# Mutating a minibinder against an Immunity protein 30 domain-containing protein

Target sequence: MIDNFRDFILEGKYYEAKQYAKNLSIDELDGELTEIAFNQPSISIYTFVISLIVEEEKIELHEIAFDMLVNPLCHIEGAYHSSLYHARRCIDLADQSMIAEYLSHLLFLHDVPDKVVSKTEAIATANKILEMDPNSEIAKEFIERH

Starting binder sequence: SKNFNEENLTPEELAEEEEERARRAKKYAFKLVWVVGYGKKLIRQYAKNPAKQKLLDERLKNIKALMSLLNVPAKDFDEIMDSFERLAERVRKQ

Backbone model:
């Protein structure tokens, strides 16, 4: 079953892939896409996620895209810059309880080799995180380093 | 984290928040398994390749930062980083 799903995605047969994906919770979909991306990293997997976002923009799909771009697909040209788009969409779509967590993704994107988030924005972001969650270890550590 | 509004939550609202926190923890634990496996894969693939050492170092730094995003406890963080170093040492001795 997963081999057919993987093959559909890798071959760009997204209609068929979506028929399989309809039966998955978002967490199951995340897990299956994560496995495919680590075993056969391909832009077609990211494009499949984009095709889902175009049908219905959900914050969890942006999370899946971000995670994929910054880890199994991070060797692809422009992956960190593309992940910034998804991180910003997560921030825009987040409810209040999750905003600080998604802002932490911008700190990570300053730390990646491409430094796609500037130091000025990252420091401002870390301070905003600490206003919302004074116990954020990632934000405290970031300020300490800078 | 504190609730910023300081409002009393109903039992139903408290249960929903606890369920969401548990869901996120489960998601992060799952992601951590793949992040650690990927780190070990990179080490096995590149630790003996002199031309790839800068790439390996950059990817392992990325993995370290990702573990911070996944809320890995400090003890587990150190154990994982130690396991990476031990694996790299073993691969280089082969």
């Amino acid at each position: 079953m997963i081999d057919n799903f993987r093959d559909f995605i890798l071959e760009g047969k997204y209609y068929e892939a979506k028929q399989y994906a309809k039966n998955l919770s978002i967490d199951e979909l995340d897990g299956e896409l994560t496995e495919i991306a680590f075993n056969q990293p391909s832009i077609s997997i990211y494009t499949f996620v984009i095709s889902l976002i175009v049908e219905e923009e959900k914050i969890e799909l942006h999370e899946i895209a971000f995670d994929m771009l910054v880890n199994p697909l991070c060797h692809i040209e422009g992956a960190y810059h593309s992940s910034l788009y998804h991180a910003r969409r997560c921030i825009d779509l987040a409810d209040q309880s999750m905003i600080a967590e998604y802002l932490s993704h911008l700190l990570f994107l300053h730390d990646v080799p491409d430094k796609v988030v500037s130091k000025t924005e990252a420091i401002a972001t870390a301070n905003k995180i600490l206003e919302m969650d004074p116990n954020s270890e990632i934000a405290k550590e970031f300020i300490e380093r800078h | 984290s504190k609730n910023f509004n300081e409002e009393n939550l109903t039992p139903e609202e408290l249960a929903e928040e606890e369920e969401e926190r548990a869901r996120r923890a489960k998601k992060y634990a799952f992601k951590l398994v793949w992040v650690v496996g990927y780190g070990k894969k990179l080490i096995r693939q590149y630790a003996k390749n002199p031309a790839k050492q800068k790439l390996l170092d950059e990817r392992l730094k990325n993995i370290k930062a990702l573990m911070s995003l996944l809320n890995v406890p400090a003890k587990d963080f150190d154990e994982i980083m130690d396991s990476f170093e031990r694996l790299a040492e073993r691969v280089r001795k082969q």

The target was an Immunity protein 30 domain-containing protein from Bacillaceae, or possibly one domain of it, and the binder was a helical miniprotein of 94 residues. All structures, and every gain, loss or preservation of binding, were computed rather than measured.

In the starting model, two binder helices covered the site. Helix 1 paired K27 with target E63 and K31 with target D30 and D67, while its aromatic F30, W34 and Y38 lay along the target helix bearing G31, T34 and F38. Helix 2 ran across target C74, H75, F108 and P113. Each candidate was made from, and compared with, the baseline, meaning the best design up to that point.

## A65→W

Binder A65, in helix 2, rested its methyl group against target F108. With tryptophan introduced there, the predicted affinity of the binder for the target fell sharply.

The complex could no longer be modelled with confidence, so the new contacts were unknown. Alanine lets a helix approach an aromatic ring closely, and the much larger indole probably had no room.

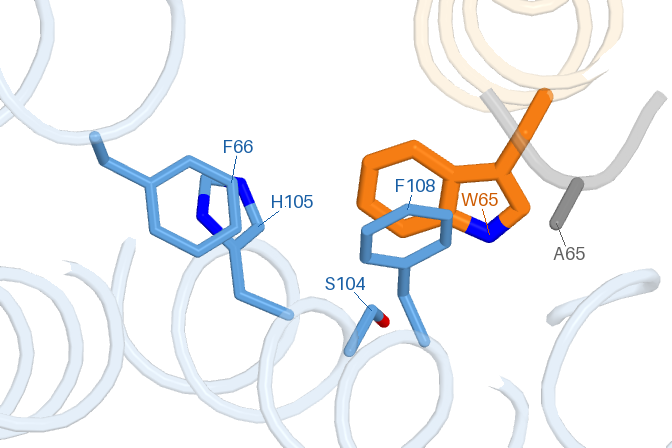
A65→W near target F66, S104, H105 and F108, with the old side chain gray, the new one orange and target residues blue. Only one of the repeated predictions is pictured each time, with dashes for its possible hydrogen bonds; some don't hold up in repeat predictions, and the text doesn't count them.

## V35→N/L69→V

Binder V35 in helix 1 only grazed target N71, whereas L69 in helix 2 nestled against target S104, H105 and F108. The binder bearing V35→N/L69→V was predicted to stick far less well than the baseline.

No reliable binding geometry emerged. Either added polarity at position 35 or shorter reach at position 69 could have been responsible, and this candidate could not separate them.

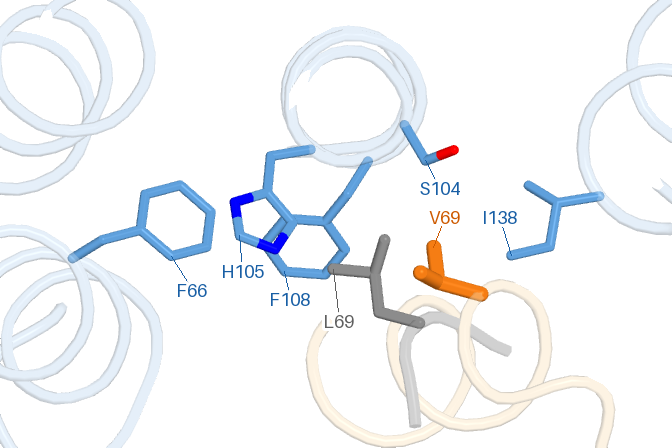
L69→V with target F66, S104, H105, F108 and I138.

## V35→Q

This candidate changed only binder V35, with its light touch on target N71. According to the prediction, V35→Q would make binding much weaker.

The binder again had no dependable placement, and so faint a contact hardly explained the loss. Valine may have supported the binder's own hydrophobic packing, a role that would suit neither glutamine nor asparagine.

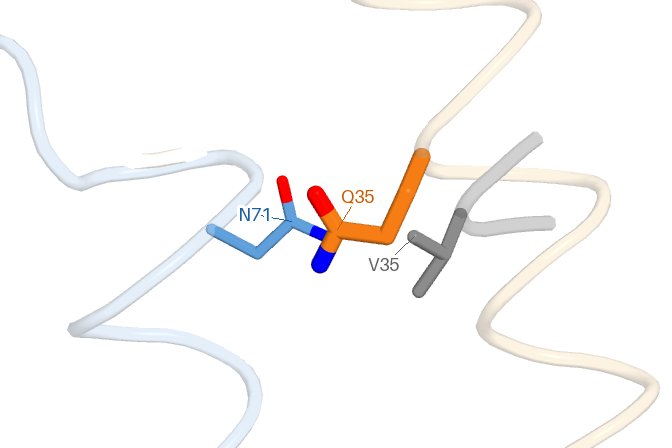
V35→Q beside target N71.

## F30→L/N62→E

Binder F30 in helix 1 lay over target G31. In helix 2, N62 hydrogen-bonded to the backbone of target V70 and leaned on target F108. With both mutations in place, computed affinity dropped steeply, and the starting design remained the baseline.

The model was too uncertain to supply contacts. Glutamate cannot ordinarily donate a hydrogen bond as asparagine does, and leucine lacks a flat ring to lay over glycine, so either mutation might have caused the loss.

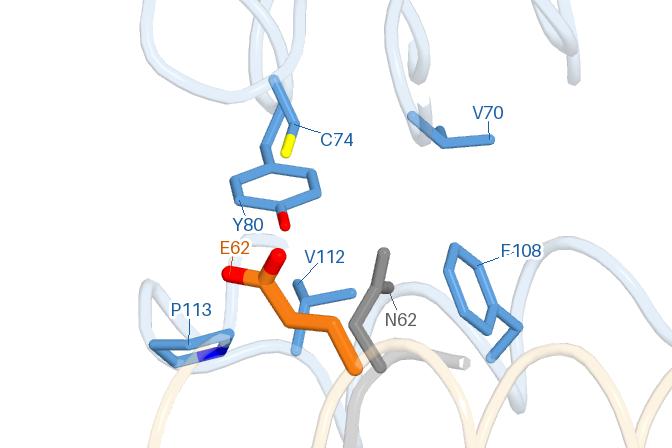
N62→E, laid onto the earlier design's pose, with target V70, C74, Y80, F108, V112 and P113.

## L66→Y

Binder L66, in helix 2, sat against target N71 and F108. The binder carrying tyrosine there was predicted to hold the target far better than the baseline, and it became the new baseline.

Y66 kept both contacts, added packing against target D67 and V70, and hydrogen-bonded to D67. Binder S68 also came to rest on target I138. Tyrosine probably suited this mixed surface because its ring covered the nonpolar part while its hydroxyl reached a carboxylate.

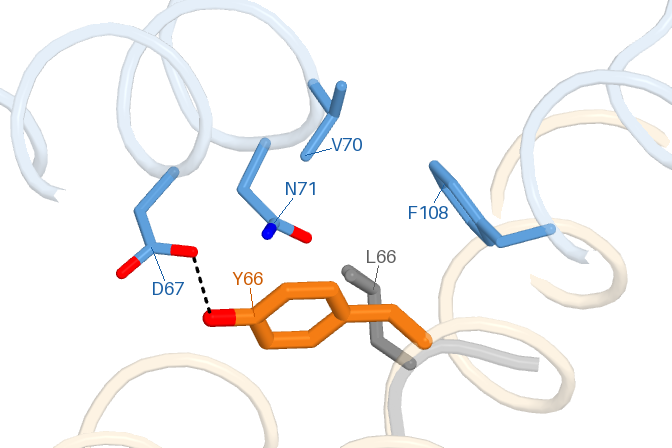
L66→Y among target D67, V70, N71 and F108.

## L69→M

In the new baseline, binder L69 touched target F66, S104, H105 and F108. The calculation indicated that L69→M would weaken binding greatly.

Methionine kept the other partners but lost S104. Elsewhere, binder R24 lost a salt bridge to target E63, and binder S68 left target I138. Both side chains are hydrophobic, so the branched shape of leucine seemed to matter.

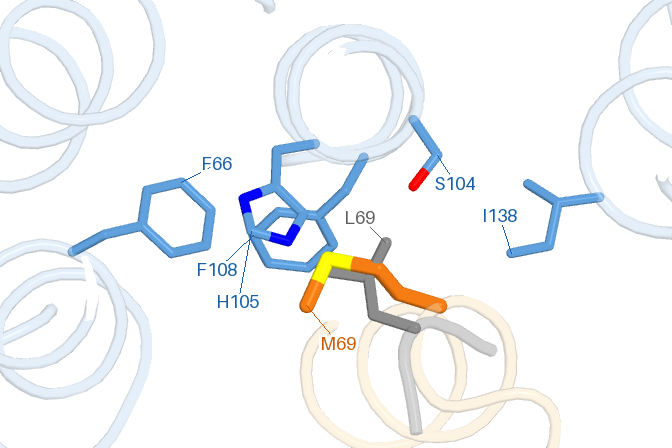
L69→M with target F66, S104, H105, F108 and I138.

## E17→S

Binder E17, in helix 1, made only a glancing contact with target S97. With serine introduced, predicted affinity held steady, and the baseline was kept.

S17 had no persistent contact with the target. The position apparently lay too far out on the rim for its charge or length to count.

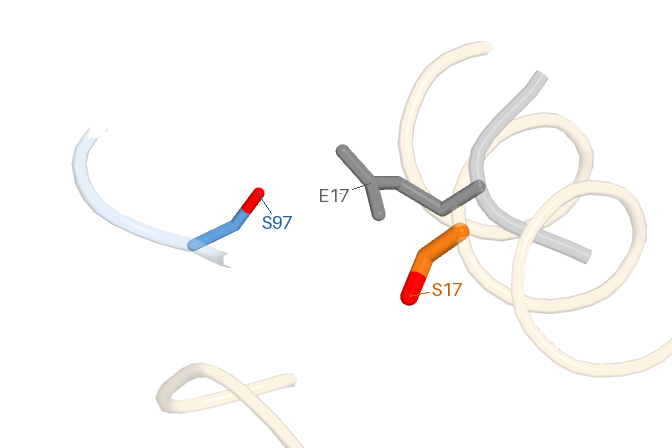
E17→S beside target S97.

## K41→E/R59→H

Binder K41 in helix 1 brushed target F38 and N39, and R59 in helix 2 lay along target C74 and H75. The binder bearing K41→E/R59→H was expected to stick less well than the baseline.

E41 made no lasting contact, H59 only skimmed C74, and binder Y66 lost its packing against target D67. Histidine may have been too short, or a new negative charge may have been unwelcome near this acidic target.

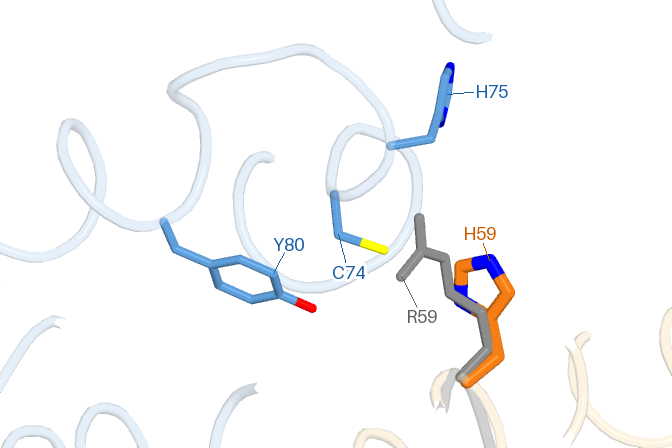
R59→H with target C74, H75 and Y80.

## R59→W

Here binder R59, the partner of target C74 and H75, was mutated alone. On this prediction, R59→W would make binding much weaker.

Tryptophan retained only H75, while binder Y66 and S68 lost their packing against target D67 and I138, respectively. Arginine's long, flexible chain probably followed this target loop better than either of the rigid rings tried.

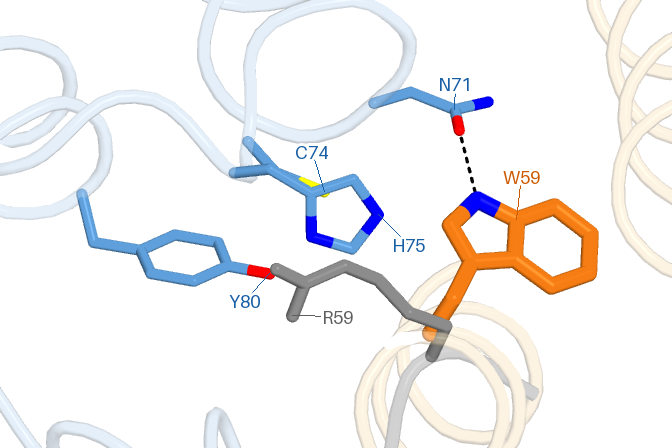
R59→W with target N71, C74, H75 and Y80.

## N62→H

In the baseline containing Y66, binder N62 hydrogen-bonded to target Y80. With histidine in its place, modelled affinity fell a long way.

H62 kept that bond and even gained contact with target P113. However, binder E58 lost P113, and binder Y66 and S68 again lost their packing against target D67 and I138. The larger residue may have propped helix 2 away from the surface.

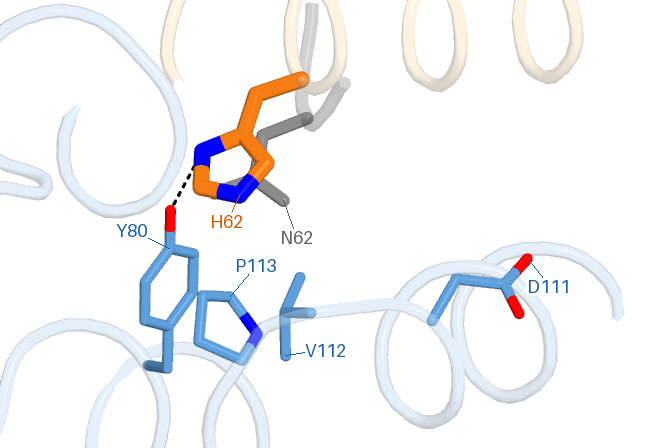
N62→H near target Y80, D111, V112 and P113.

## N62→S

The same binder asparagine, bonded to target Y80, was next changed to serine. This binder was predicted to stick better than the baseline, so N62→S was carried forward with L66→Y.

S62 preserved the hydrogen bond, and no new contact accounted for the gain. Together with the histidine and glutamate candidates, it suggested a cramped spot best served by a small polar side chain.

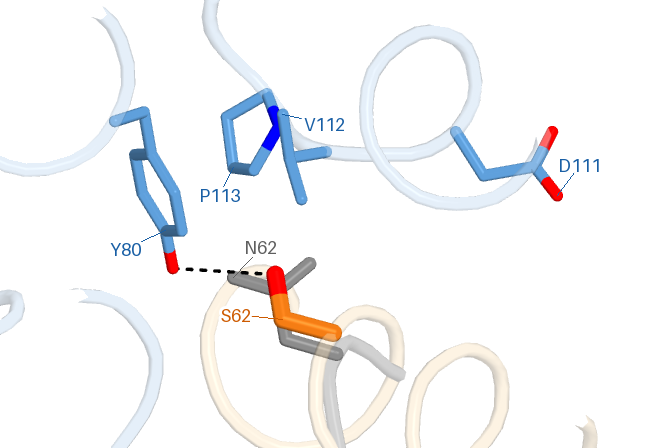
N62→S near target Y80, D111, V112 and P113.

## S68→A

Binder S68, in helix 2, rested on target I138. By the calculation, S68→A would leave binding essentially unchanged, and serine stayed in the baseline.

Alanine made the same contact. Isoleucine's side chain offers no hydrogen-bond partner, which probably made the serine hydroxyl dispensable.

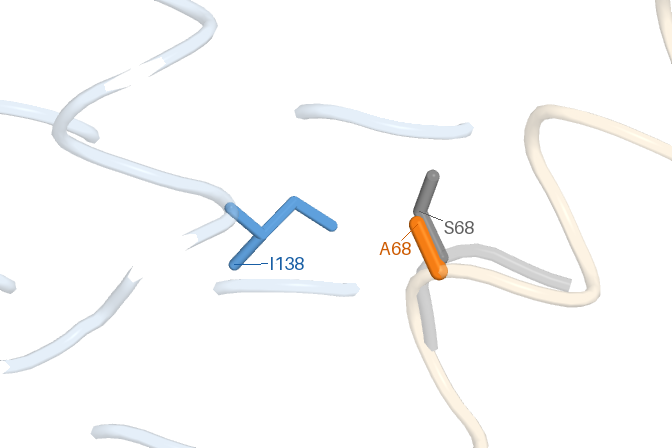
S68→A beside target I138.

## R24→W

Binder R24, in helix 1, lay against target M98 and formed a salt bridge with target E101. Once tryptophan was introduced, predicted affinity fell markedly.

W24 touched both residues but could not form the salt bridge. Binder Y28 also lost its hydrogen bond and packing with E101, and binder S68 left target I138. Aromatic bulk seemed a poor substitute for positive charge beside this acidic patch.

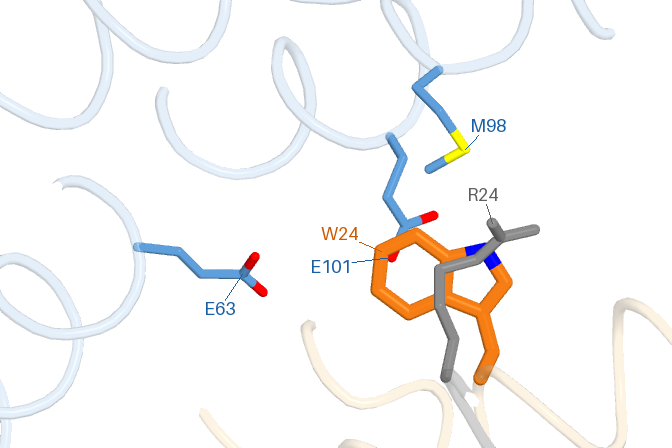
R24→W with target E63, M98 and E101.

## S68→L

This candidate enlarged binder S68, the neighbor of target I138, to leucine. The resulting binder was predicted to stick about as well as the baseline, and the mutation was not adopted.

L68 still met I138. Binder L69 now reached it too, and binder K2 touched target D133, but binder Y28 lost its packing against target E101. Position 68 probably had open space around it, since serine, alanine and leucine fared alike.

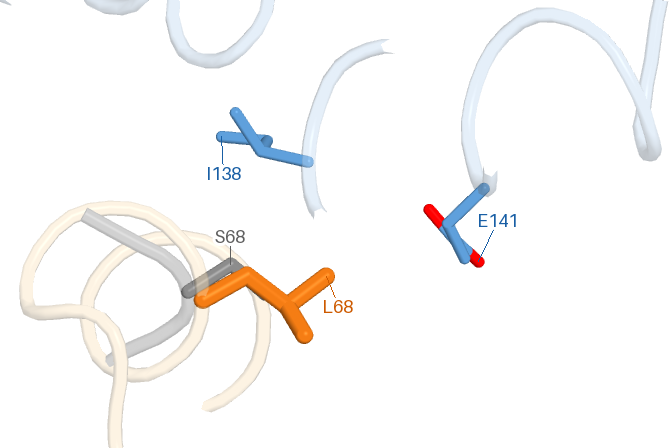
S68→L with target I138 and E141.

## E58→M

Binder E58, in helix 2, leaned on target P113. The prediction was that E58→M would make binding weaker.

Methionine touched the same proline, so the contacts did not explain the loss. Glutamate's charge may have helped in a less direct way, perhaps by stabilizing its own helix.

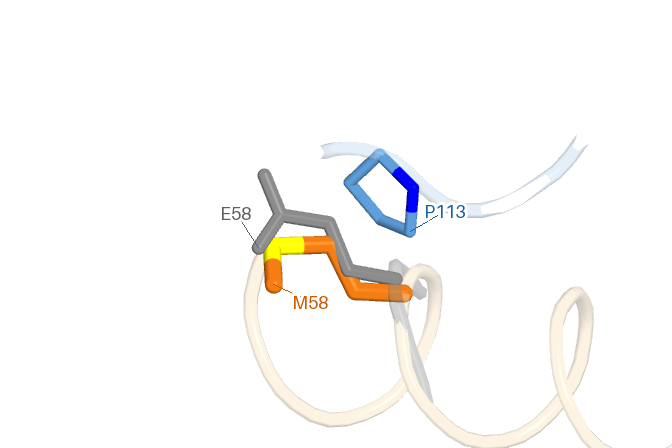
E58→M beside target P113.

## K2→A/L69→K

Binder K2, in the N-terminal loop, had no stable target contact, while L69 sat against target S104, H105 and F108. With K2→A/L69→K introduced, computed affinity dropped sharply.

A2 likewise found no partner. K69 touched target F66 and H105 and formed a salt bridge with target D67, but gave up S104 and F108. Binder E58 and S68 also lost their contacts. Position 69 was the likelier cause, with an ion pair failing to repay lost packing, although it was not tested alone here.

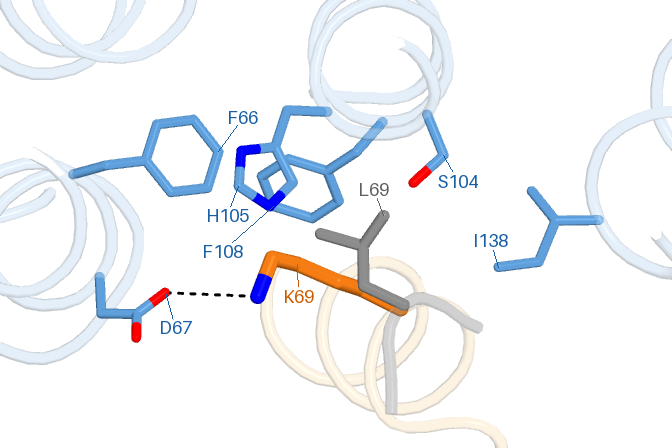
L69→K among target F66, D67, S104, H105, F108 and I138.

## Y28→H/F77→R

Binder Y28 in helix 1 lay against target E101 and hydrogen-bonded to it, whereas F77 in helix 3 made no consistent target contact. The binder bearing Y28→H/F77→R was predicted to stick better than the baseline, and both mutations were carried forward.

R77 formed a salt bridge with target E141, while H28 scarcely reached E101. Binder L69 gained target I138, and binder S62 lost its bond to target Y80. The new ion pair plausibly outweighed the losses, but the gain could be assigned only to the two mutations together.

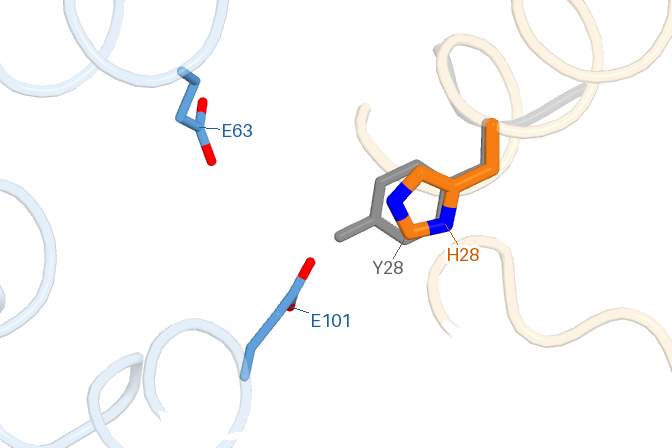
Y28→H with target E63 and E101.

## K41→Q

Binder K41 still made only faint contact with target F38 and N39. On this prediction, K41→Q would make no real difference to binding, so lysine was retained.

Q41 held no steady contact, suggesting that the positive charge was unnecessary. This hinted that R59→H had driven the earlier loss with K41→E, though removing a charge is milder than reversing it.

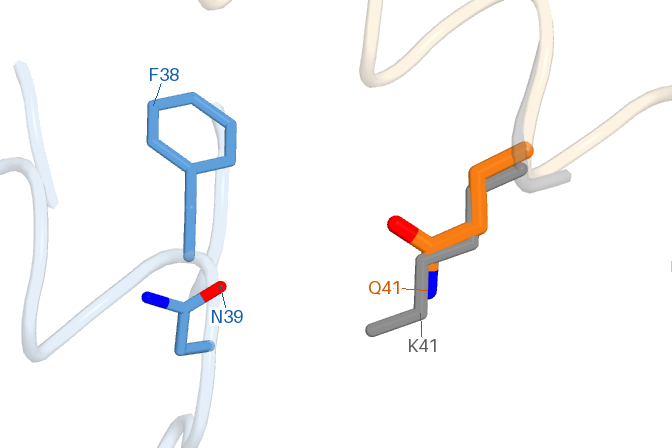
K41→Q beside target F38 and N39.

## The design with Y28→H/N62→S/L66→Y/F77→R

The best design overall combined these four mutations. Its interface was modelled with confidence, and it was predicted to bind far better than the starting design.

Final binder sequence: SKNFNEENLTPEELAEEEEERARRAKKHAFKLVWVVGYGKKLIRQYAKNPAKQKLLDERLKSIKAYMSLLNVPAKDRDEIMDSFERLAERVRKQ

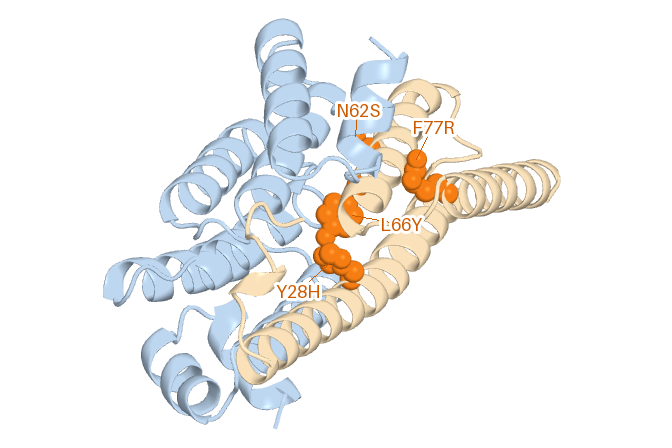
The whole final complex, with the target pale blue, the binder pale orange and the side chains that differ from the start as orange spheres.

## What the predictions favored

On binder helix 2, the predictions favored a close fit around target F108: alanine at 65, leucine at 69 and tyrosine at 66, whose introduction brought the largest predicted gain along with a hydrogen bond to target D67. They also preferred a small polar serine at 62, glutamate at 58 against target P113, and arginine at 59 along target C74.

Elsewhere, the favored design met target acids with positive side chains. Binder R23 paired with target D27, R24 with E63 and E101, K27 with E63, K31 with D30 and D67, and R77, which arrived together with H28, with E141. Binder F30, W34 and Y38 supplied aromatic cover from target G31 to N39. Of these positions, only 24 was mutated alone, so the case for the others rested mainly on modelled contacts.

Binder positions 17, 41 and 68 tolerated the single mutations tried. The predictions argued against large rings at 24, 59, 62 and 65, polar amides at 35, methionine at 58, and replacing L69, even with another hydrophobic residue.